The target is a Tsi6 domain-containing protein from Nitrospirillum.

Target sequence: MSDDDDVHEGVIVPDLIRDALARCRRLREQWPDIATFASVHRQLDYLLKVATDPVADRSRLTDIVIGVQAAREVETIDPDLADLLHTINAWANAWAERLATLK

Starting nanobody, numbered sequentially along the chain: QVQLVETGGGLVQAGGSLRLSCAASGNISNIFVMGWFRQAPGKQRELVAAILGKYRKVYADSVKGRFTISRDNTKGSVYLQMNSLKPEDTAVYYCAALTLDSSGTEREYWGRGTQVTVSS

Here is the predicted structure of the unmutated complex.
């Protein structure tokens, strides 16, 4: 019996995504006509599944654009959310690169 | 492997300050995210602050404006300056790091935690 707690259900990324979702919901309430926030929310919902479900469909990671959205549209409105999106985007890119090398 | 060791916790009066330090050792080149979580008795663990790379920082709403995370990029150490402390900040504070290798494999590493107690 050796490794007891190294498998703590990946806590860091899911908590970052949940924080981003909460912030994004507030932005959607404040600006319901801005389609970007709805798009970001949908992408974060998908990424939360990837982060929490070992059998999640990972084929759509290449469709994630939250980093571009953070830089072009979110940063001037909510820079804290933009920072979270850049972080989560970098994590998603690392997954996409991993999947590309496994082909 | 990465090992994380927290220091700087203790007992402080409300309104006071503490500075937490987290020293990282081992194979620290793959650290992708590093930061602080906390857990109070009977409550779920929550993110306090995290830093990505050299400059991107995120904070929980409950600590923004009072806490500052910083990183010594040459040593891989992170710090949490905690000002204007409130009894609600009482918790065990954990340093945590996520590594991500070139194959996309994630590993989480956690310190043992340091107690912060804010008395009213």
């Amino acid at each position: 019996m050796s490794d007891d707690d190294d498998v703590h259900e990946g806590v860091i990324v899911p908590d970052l995504i949940r924080d981003a979702l909460a912030r994004c919901r507030r932005l959607r309430e404040q600006w319901p006509d801005i389609a970007t926030f709805a798009s970001v929310h949908r992408q974060l919902d998908y990424l939360l599944k990837v982060a929490t479900d070992p059998v999640a469909d990972r084929s759509r990671l290449t469709d994630i654009v939250i980093g571009v959205q953070a830089a072009r549209e979110v940063e001037t409105i909510d820079p804290d959310l933009a920072d979270l999106l850049h972080t989560i985007n970098a994590w998603a890119n690392a997954w996409a690169e991993r999947l590309a090398t496994l082909k | 492997q990465v090992q994380l060791v927290e220091t700087g916790g203790g007992l402080v009066q409300a309104g006071g300050s503490l500075r937490l330090s987290c020293a990282a050792s081992g194979n620290i080149s793959n650290i992708f995210v590093m930061g602080w979580f906390r857990q109070a008795p009977g409550k779920q663990r929550e993110l306090v602050a995290a830093i990505l790379g050299k400059y991107r920082k995120v904070y929980a709403d409950s600590v923004k404006g009072r806490f500052t995370i910083s990183r010594d990029n040459t040593k891989g150490s992170v710090y949490l300056q905690m000002n204007s402390l409130k009894p609600e900040d009482t918790a065990v504070y954990y340093c945590a790091a996520l590594t991500l290798d070139s194959s996309g494999t994630e590993r989480e590493y956690w310190g043992r935690g340091t107690q912060v107690t804010v008395s009213s």

All structures and mutation outcomes were inferred from computational predictions rather than measured.

## Round 1

With A97M/L100P, the modelled interface deteriorated. In the binder's CDR3, Ala97 had grazed target Ile12 and Leu100 had rested against target Ala94. The variant could not be placed reliably; methionine may have crowded its site, or proline may have distorted the loop.

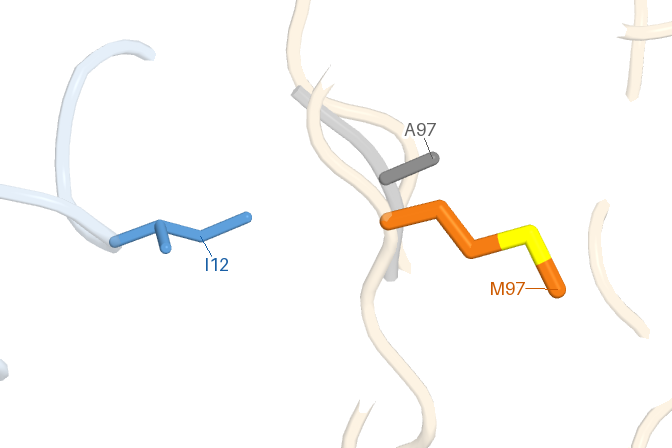
A97M beside target Ile12, with the old side chain gray, the new one orange and the target blue. These views use one predicted model apiece and draw its polar contacts as dashes; the text follows the consensus of the predictions, so the two can differ.

## Round 2

F32Y/S103E made the modelled interface much worse. Phe32 in CDR1 had packed against target Ala90 and Trp91, while Ser103 in CDR3 had brushed target Arg98. No dependable pose emerged. Burying tyrosine's hydroxyl on a nonpolar patch may have been costly, although the glutamate could also have contributed.

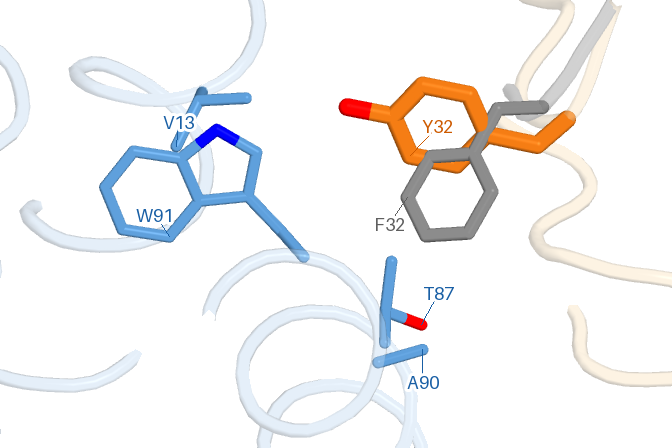
F32Y overlaid on the earlier pose, with target Ala90 and Trp91.

## Round 3

The modelled interface deteriorated sharply with F32Y/L52I/A96G/G104D. Besides repeating the tyrosine, this altered CDR2's Leu52, which had lain against target Thr87, and CDR3's Ala96 and Gly104, which had scarcely reached the target. The resulting pose was too uncertain to suggest which mutation mattered.

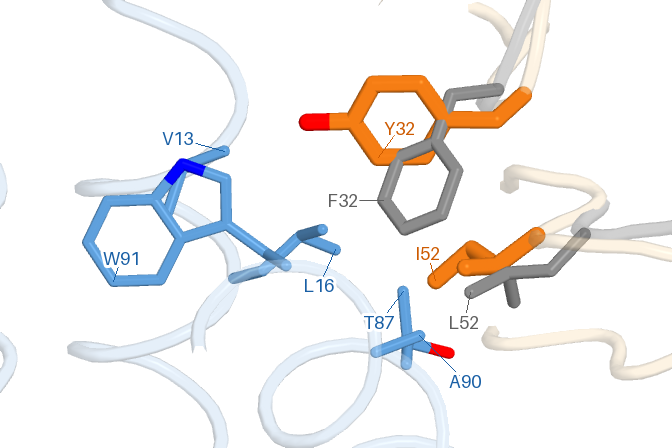
F32Y/L52I overlaid on the earlier pose, with target Thr87, Ala90 and Trp91.

## Round 4

S103G/E106Q improved the modelled interface and became the running best. In CDR3, Gln106 kept glutamate's hydrogen bond to target Trp91, and Gly103 still only skimmed target Arg98. Binder Val33 gained packing against target Leu16. Removing a negative charge near the target's acidic N-terminus may have helped, as may glycine's flexibility.

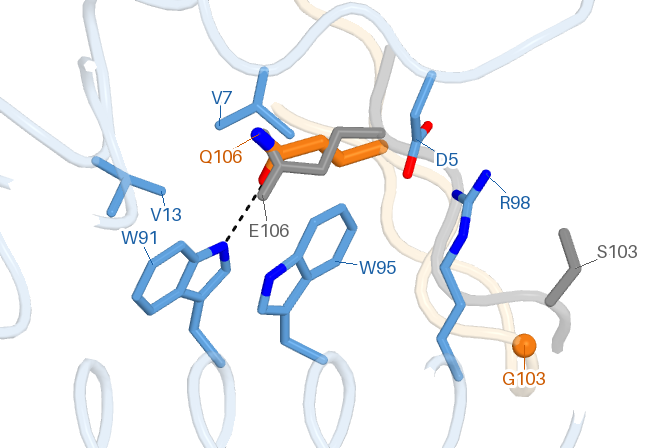
S103G/E106Q with target Asp5, Trp91 and Arg98.

## Round 5

T105K/Q106L caused a large deterioration in the modelled interface, leaving no reliable pose. Binder Thr105 had made only glancing contact with target Asp3 and Arg98. Leucine could not reproduce the side-chain hydrogen bond from binder Gln106 to target Trp91, a plausible cause that was not tested alone.

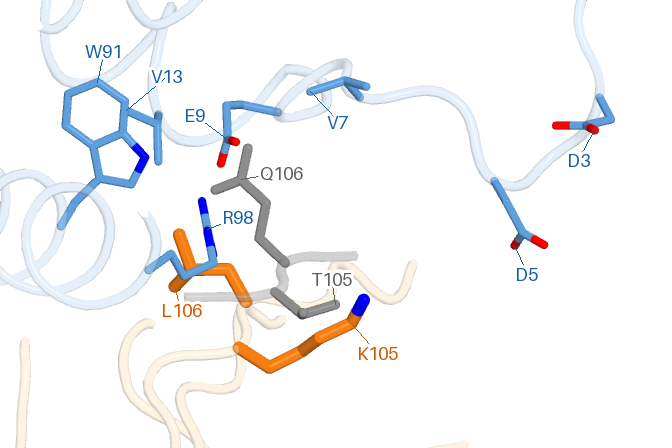
T105K/Q106L with target Asp3, Trp91 and Arg98.

## Round 6

After L52I/G104S, the modelled interface was far poorer. Binder Leu52 had nestled among target Leu16, Leu84 and Thr87, with binder Gly104 close to target Ala94 and Arg98. The new pose was uncertain. Isoleucine branches nearer the backbone than leucine and may have fitted badly despite its similar hydrophobicity, though the serine cannot be ruled out.

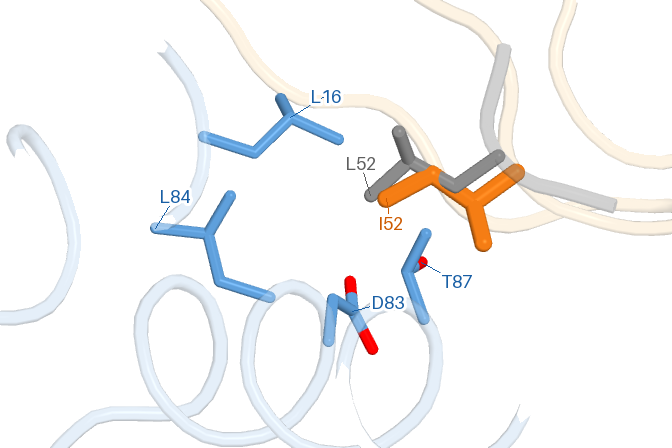
L52I with target Leu16, Leu84 and Thr87.

## Round 7

V58R/E108I severely worsened the modelled interface, and no credible pose remained. CDR2's Val58 had touched target Leu84, a nonpolar partner ill suited to arginine. CDR3's Glu108 had lain along target Gly10 to Ile12, hydrogen-bonding to the backbone of Val11 and Ile12, which an isoleucine side chain cannot do. Either change could explain the result.

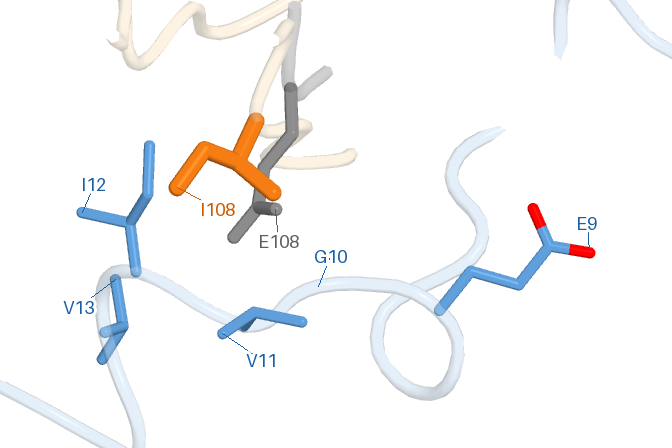
E108I overlaid on the earlier pose, with target Gly10, Val11 and Ile12.

## Round 8

With G103S/G104S, the modelled interface deteriorated greatly. Both CDR3 serines engaged target Arg98 more than the glycines had, Ser103 through a backbone hydrogen bond and Ser104 through packing. However, binder Phe32 lost target Thr87, and binder Val33 and Leu52 lost target Leu16. The local gains may have come at the expense of the overall fit.

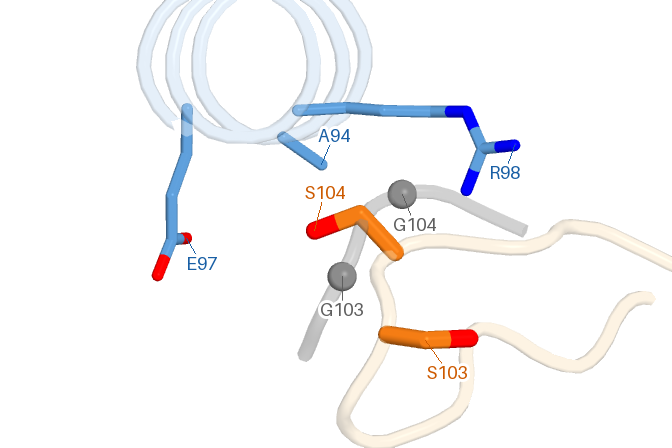
G103S/G104S with target Ala94, Glu97 and Arg98.

## Round 9

A steep deterioration of the modelled interface followed F32H/L52F/S102Q/G104E. Binder Phe32 and Leu52 had both packed around target Thr87, whereas binder Ser102 and Gly104 had been peripheral. A more polar histidine or a bulkier phenylalanine might have disrupted that packing, but there was no trustworthy pose to inspect.

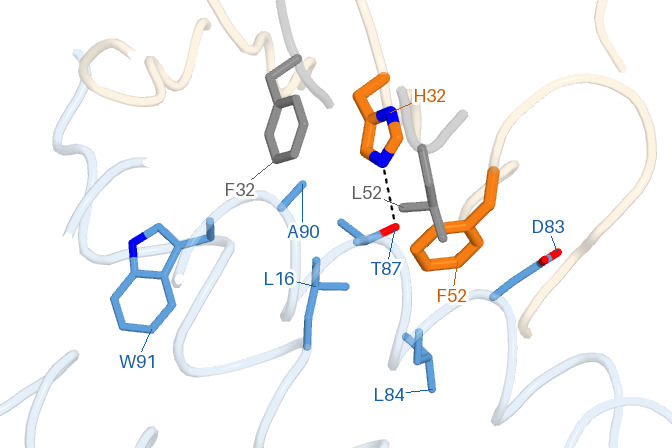
F32H/L52F with target Leu84, Thr87 and Trp91.

## Round 10

V33I/R56Q/L98H/L100F greatly improved the modelled interface and was carried forward as the running best. In CDR2, Gln56 traded arginine's salt bridge with target Asp83 for hydrogen bonds to that residue's backbone and to target Thr87. In CDR3, Phe100 kept leucine's contacts with target Trp91 and Ala94 and added Trp95 and Arg98, suggesting that a broad ring suited this tryptophan-rich helix face.

Binder residue 98 shifted from target Ile12 to Val13, while binder Ile33 made lighter contact than valine had. Elsewhere, framework Leu47 picked up target Leu16 as binder Leu52 released it. No single mutation could be credited.

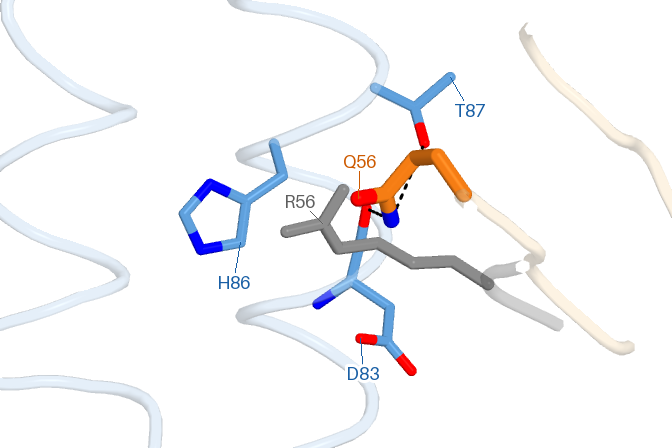
R56Q with target Asp83, His86 and Thr87.

## Round 11

The modelled interface deteriorated with Y55G/Q56R/V58T/F100L. Binder Arg56 regained its salt bridge to target Asp83 in place of glutamine's hydrogen bonds, and binder Leu100 lacked phenylalanine's contact with target Trp91. These reversions seemed the likeliest causes, since binder position 55 had no lasting contact and position 58 kept its partners.

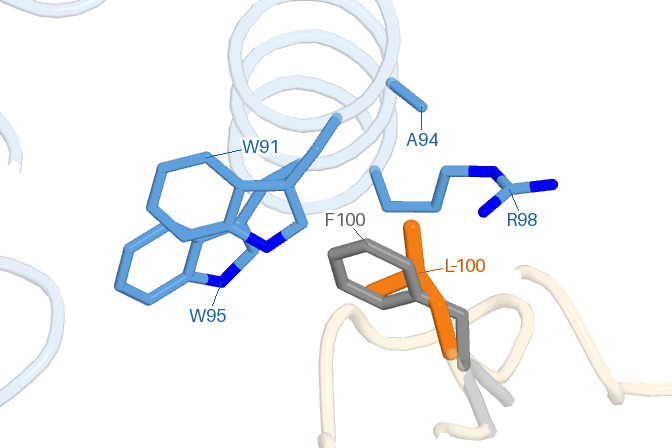
F100L with target Trp91, Ala94, Trp95 and Arg98.

## Round 12

L52M/T105H left the modelled interface essentially unchanged and was not retained. Binder Met52 packed against target Thr87 and Ala90 just as leucine had, so a flexible hydrophobic chain appeared acceptable there. Binder position 105 lost only a faint contact with target Asp6.

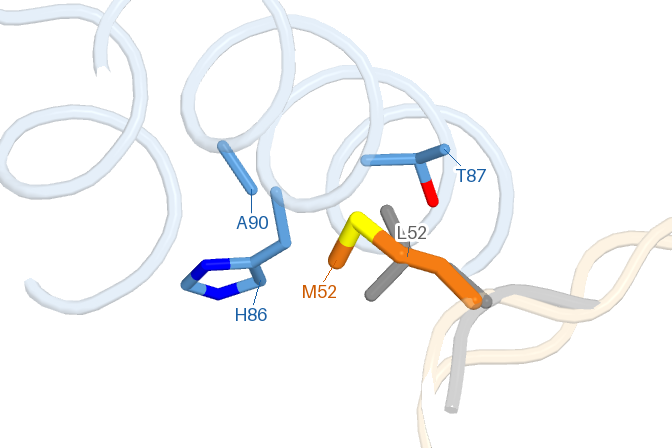
L52M with target His86, Thr87 and Ala90.

## Round 13

G104Y/R107I made the modelled interface far worse, with no reliable placement of the binder. In CDR3, Gly104 had merely brushed target Trp95 and Arg98, and Arg107 had grazed target Asp6. These light contacts did not explain so large an effect, though tyrosine may have been too bulky.

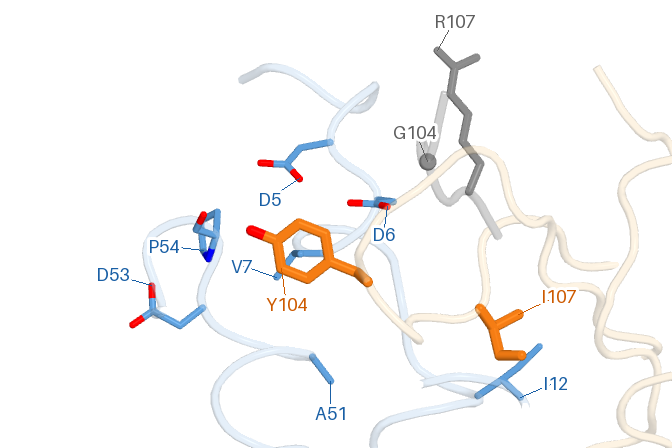
G104Y/R107I overlaid on the earlier pose, with target Asp5, Asp6 and Val7.

## Round 14

Under S102E/Q106V, the modelled interface deteriorated heavily and the pose became uncertain. Binder Ser102 had only skimmed target Arg98, but binder Gln106 had hydrogen-bonded to target Trp91 and packed against Trp95. Short, nonpolar valine probably could not fill that role, echoing round 5.

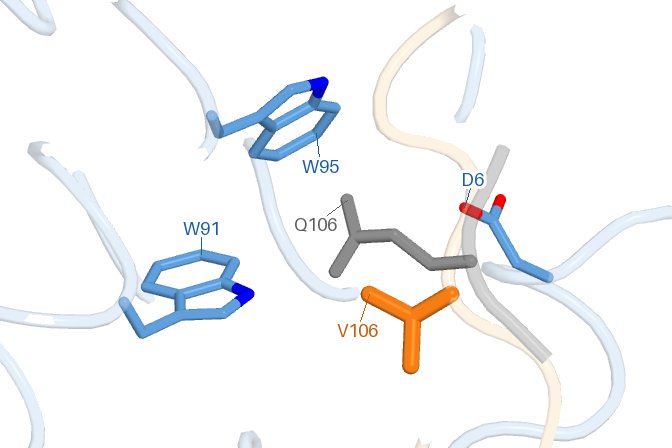
Q106V overlaid on the earlier pose, with target Trp91 and Trp95.

## Round 15

F100K/Q106K produced a much poorer modelled interface and no dependable pose. Both original CDR3 residues had contacted target Trp91 and Trp95. The lysines removed an aromatic ring and a neutral amide, and may have brought unfavorable positive charge near target Arg98.

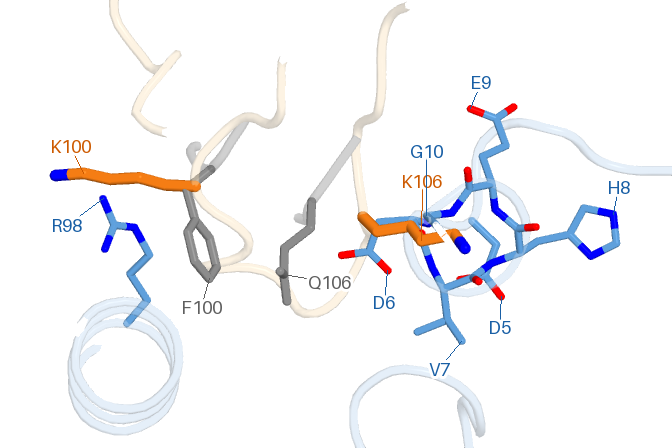
F100K/Q106K overlaid on the earlier pose, with target Asp5 to Gly10 and Arg98.

## Round 16

The modelled interface improved with V58T/G104A, which became the running best. Binder Ala104 packed against target Arg98 and Leu99, where glycine had made little contact, and binder Gly103 gained a backbone hydrogen bond to Arg98. Binder Thr58 kept target Leu84 but not Asp83, and binder Gln56 lost its hydrogen bond to target Thr87. The contacts hinted that alanine's methyl filled a small gap, but neither mutation was isolated.

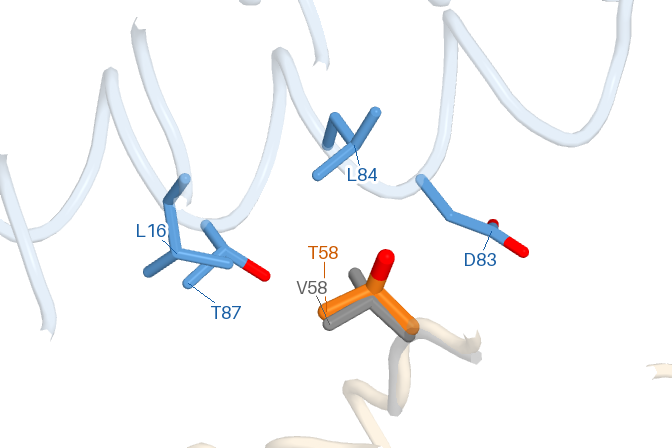
V58T with target Asp83, Leu84 and Thr87.

## Round 17

K57S/Q106R worsened the modelled interface. CDR2 position 57 remained marginal beside target Asp83. Binder Arg106 packed against target Trp91 and Trp95 but hydrogen-bonded to the backbone of target Ala51 instead of to Trp91. Binder Asp101 also lost its backbone hydrogen bond to target Arg98. New hydrogen bonds from binder His98 and Ala104 to the target tryptophans apparently did not compensate.

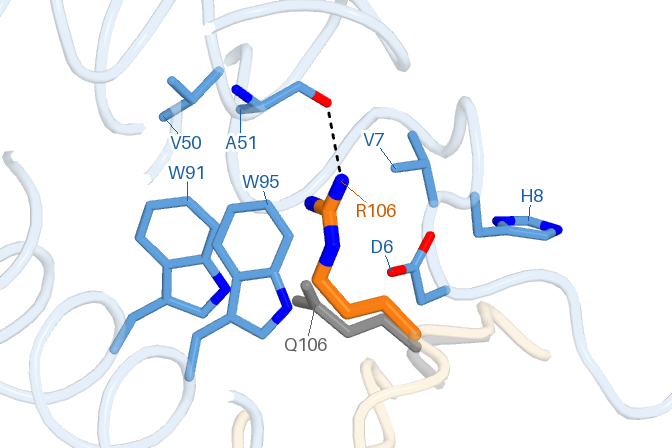
Q106R with target Ala51, Trp91 and Trp95.

## What the predictions favor

The best design came from round 16 and carried V33I/R56Q/V58T/L98H/L100F/S103G/G104A/E106Q. Its interface was confidently modelled and much improved over the start.

Final sequence: QVQLVETGGGLVQAGGSLRLSCAASGNISNIFIMGWFRQAPGKQRELVAAILGKYQKTYADSVKGRFTISRDNTKGSVYLQMNSLKPEDTAVYYCAAHTFDSGATQREYWGRGTQVTVSS

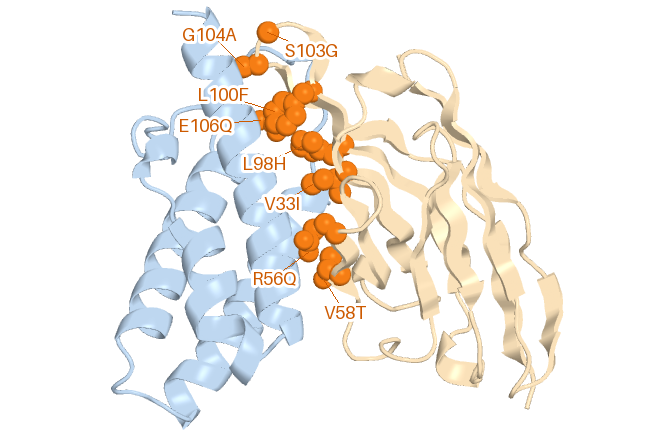
The final complex, with the target pale blue, the binder pale orange and the mutated side chains as orange spheres.

The predictions favored aromatic binder residues, Phe32 and Phe100, against the target helix around Trp91, with neutral Gln106 hydrogen-bonding to that tryptophan and small Gly103 and Ala104 beside target Arg98. In CDR2, they favored leucine or methionine at 52 and glutamine at 56 near target Thr87, and a compact residue at 58 against target Leu84.

Other binder anchors persisted from the start. Phe37, Glu108 and Trp110 held the target segment around Val11 and Ile12. Framework Arg45 formed a salt bridge with target Asp15, Asp61 with target Arg23 and Arg26, and Lys64 with target Asp80.

The predictions disfavored variants with tyrosine or histidine at binder position 32, isoleucine or phenylalanine at 52, proline or lysine at 100, residues larger than alanine at 104, aliphatic or positive residues at 106, or isoleucine at 108. Because every round combined mutations, these individual preferences remain inferences.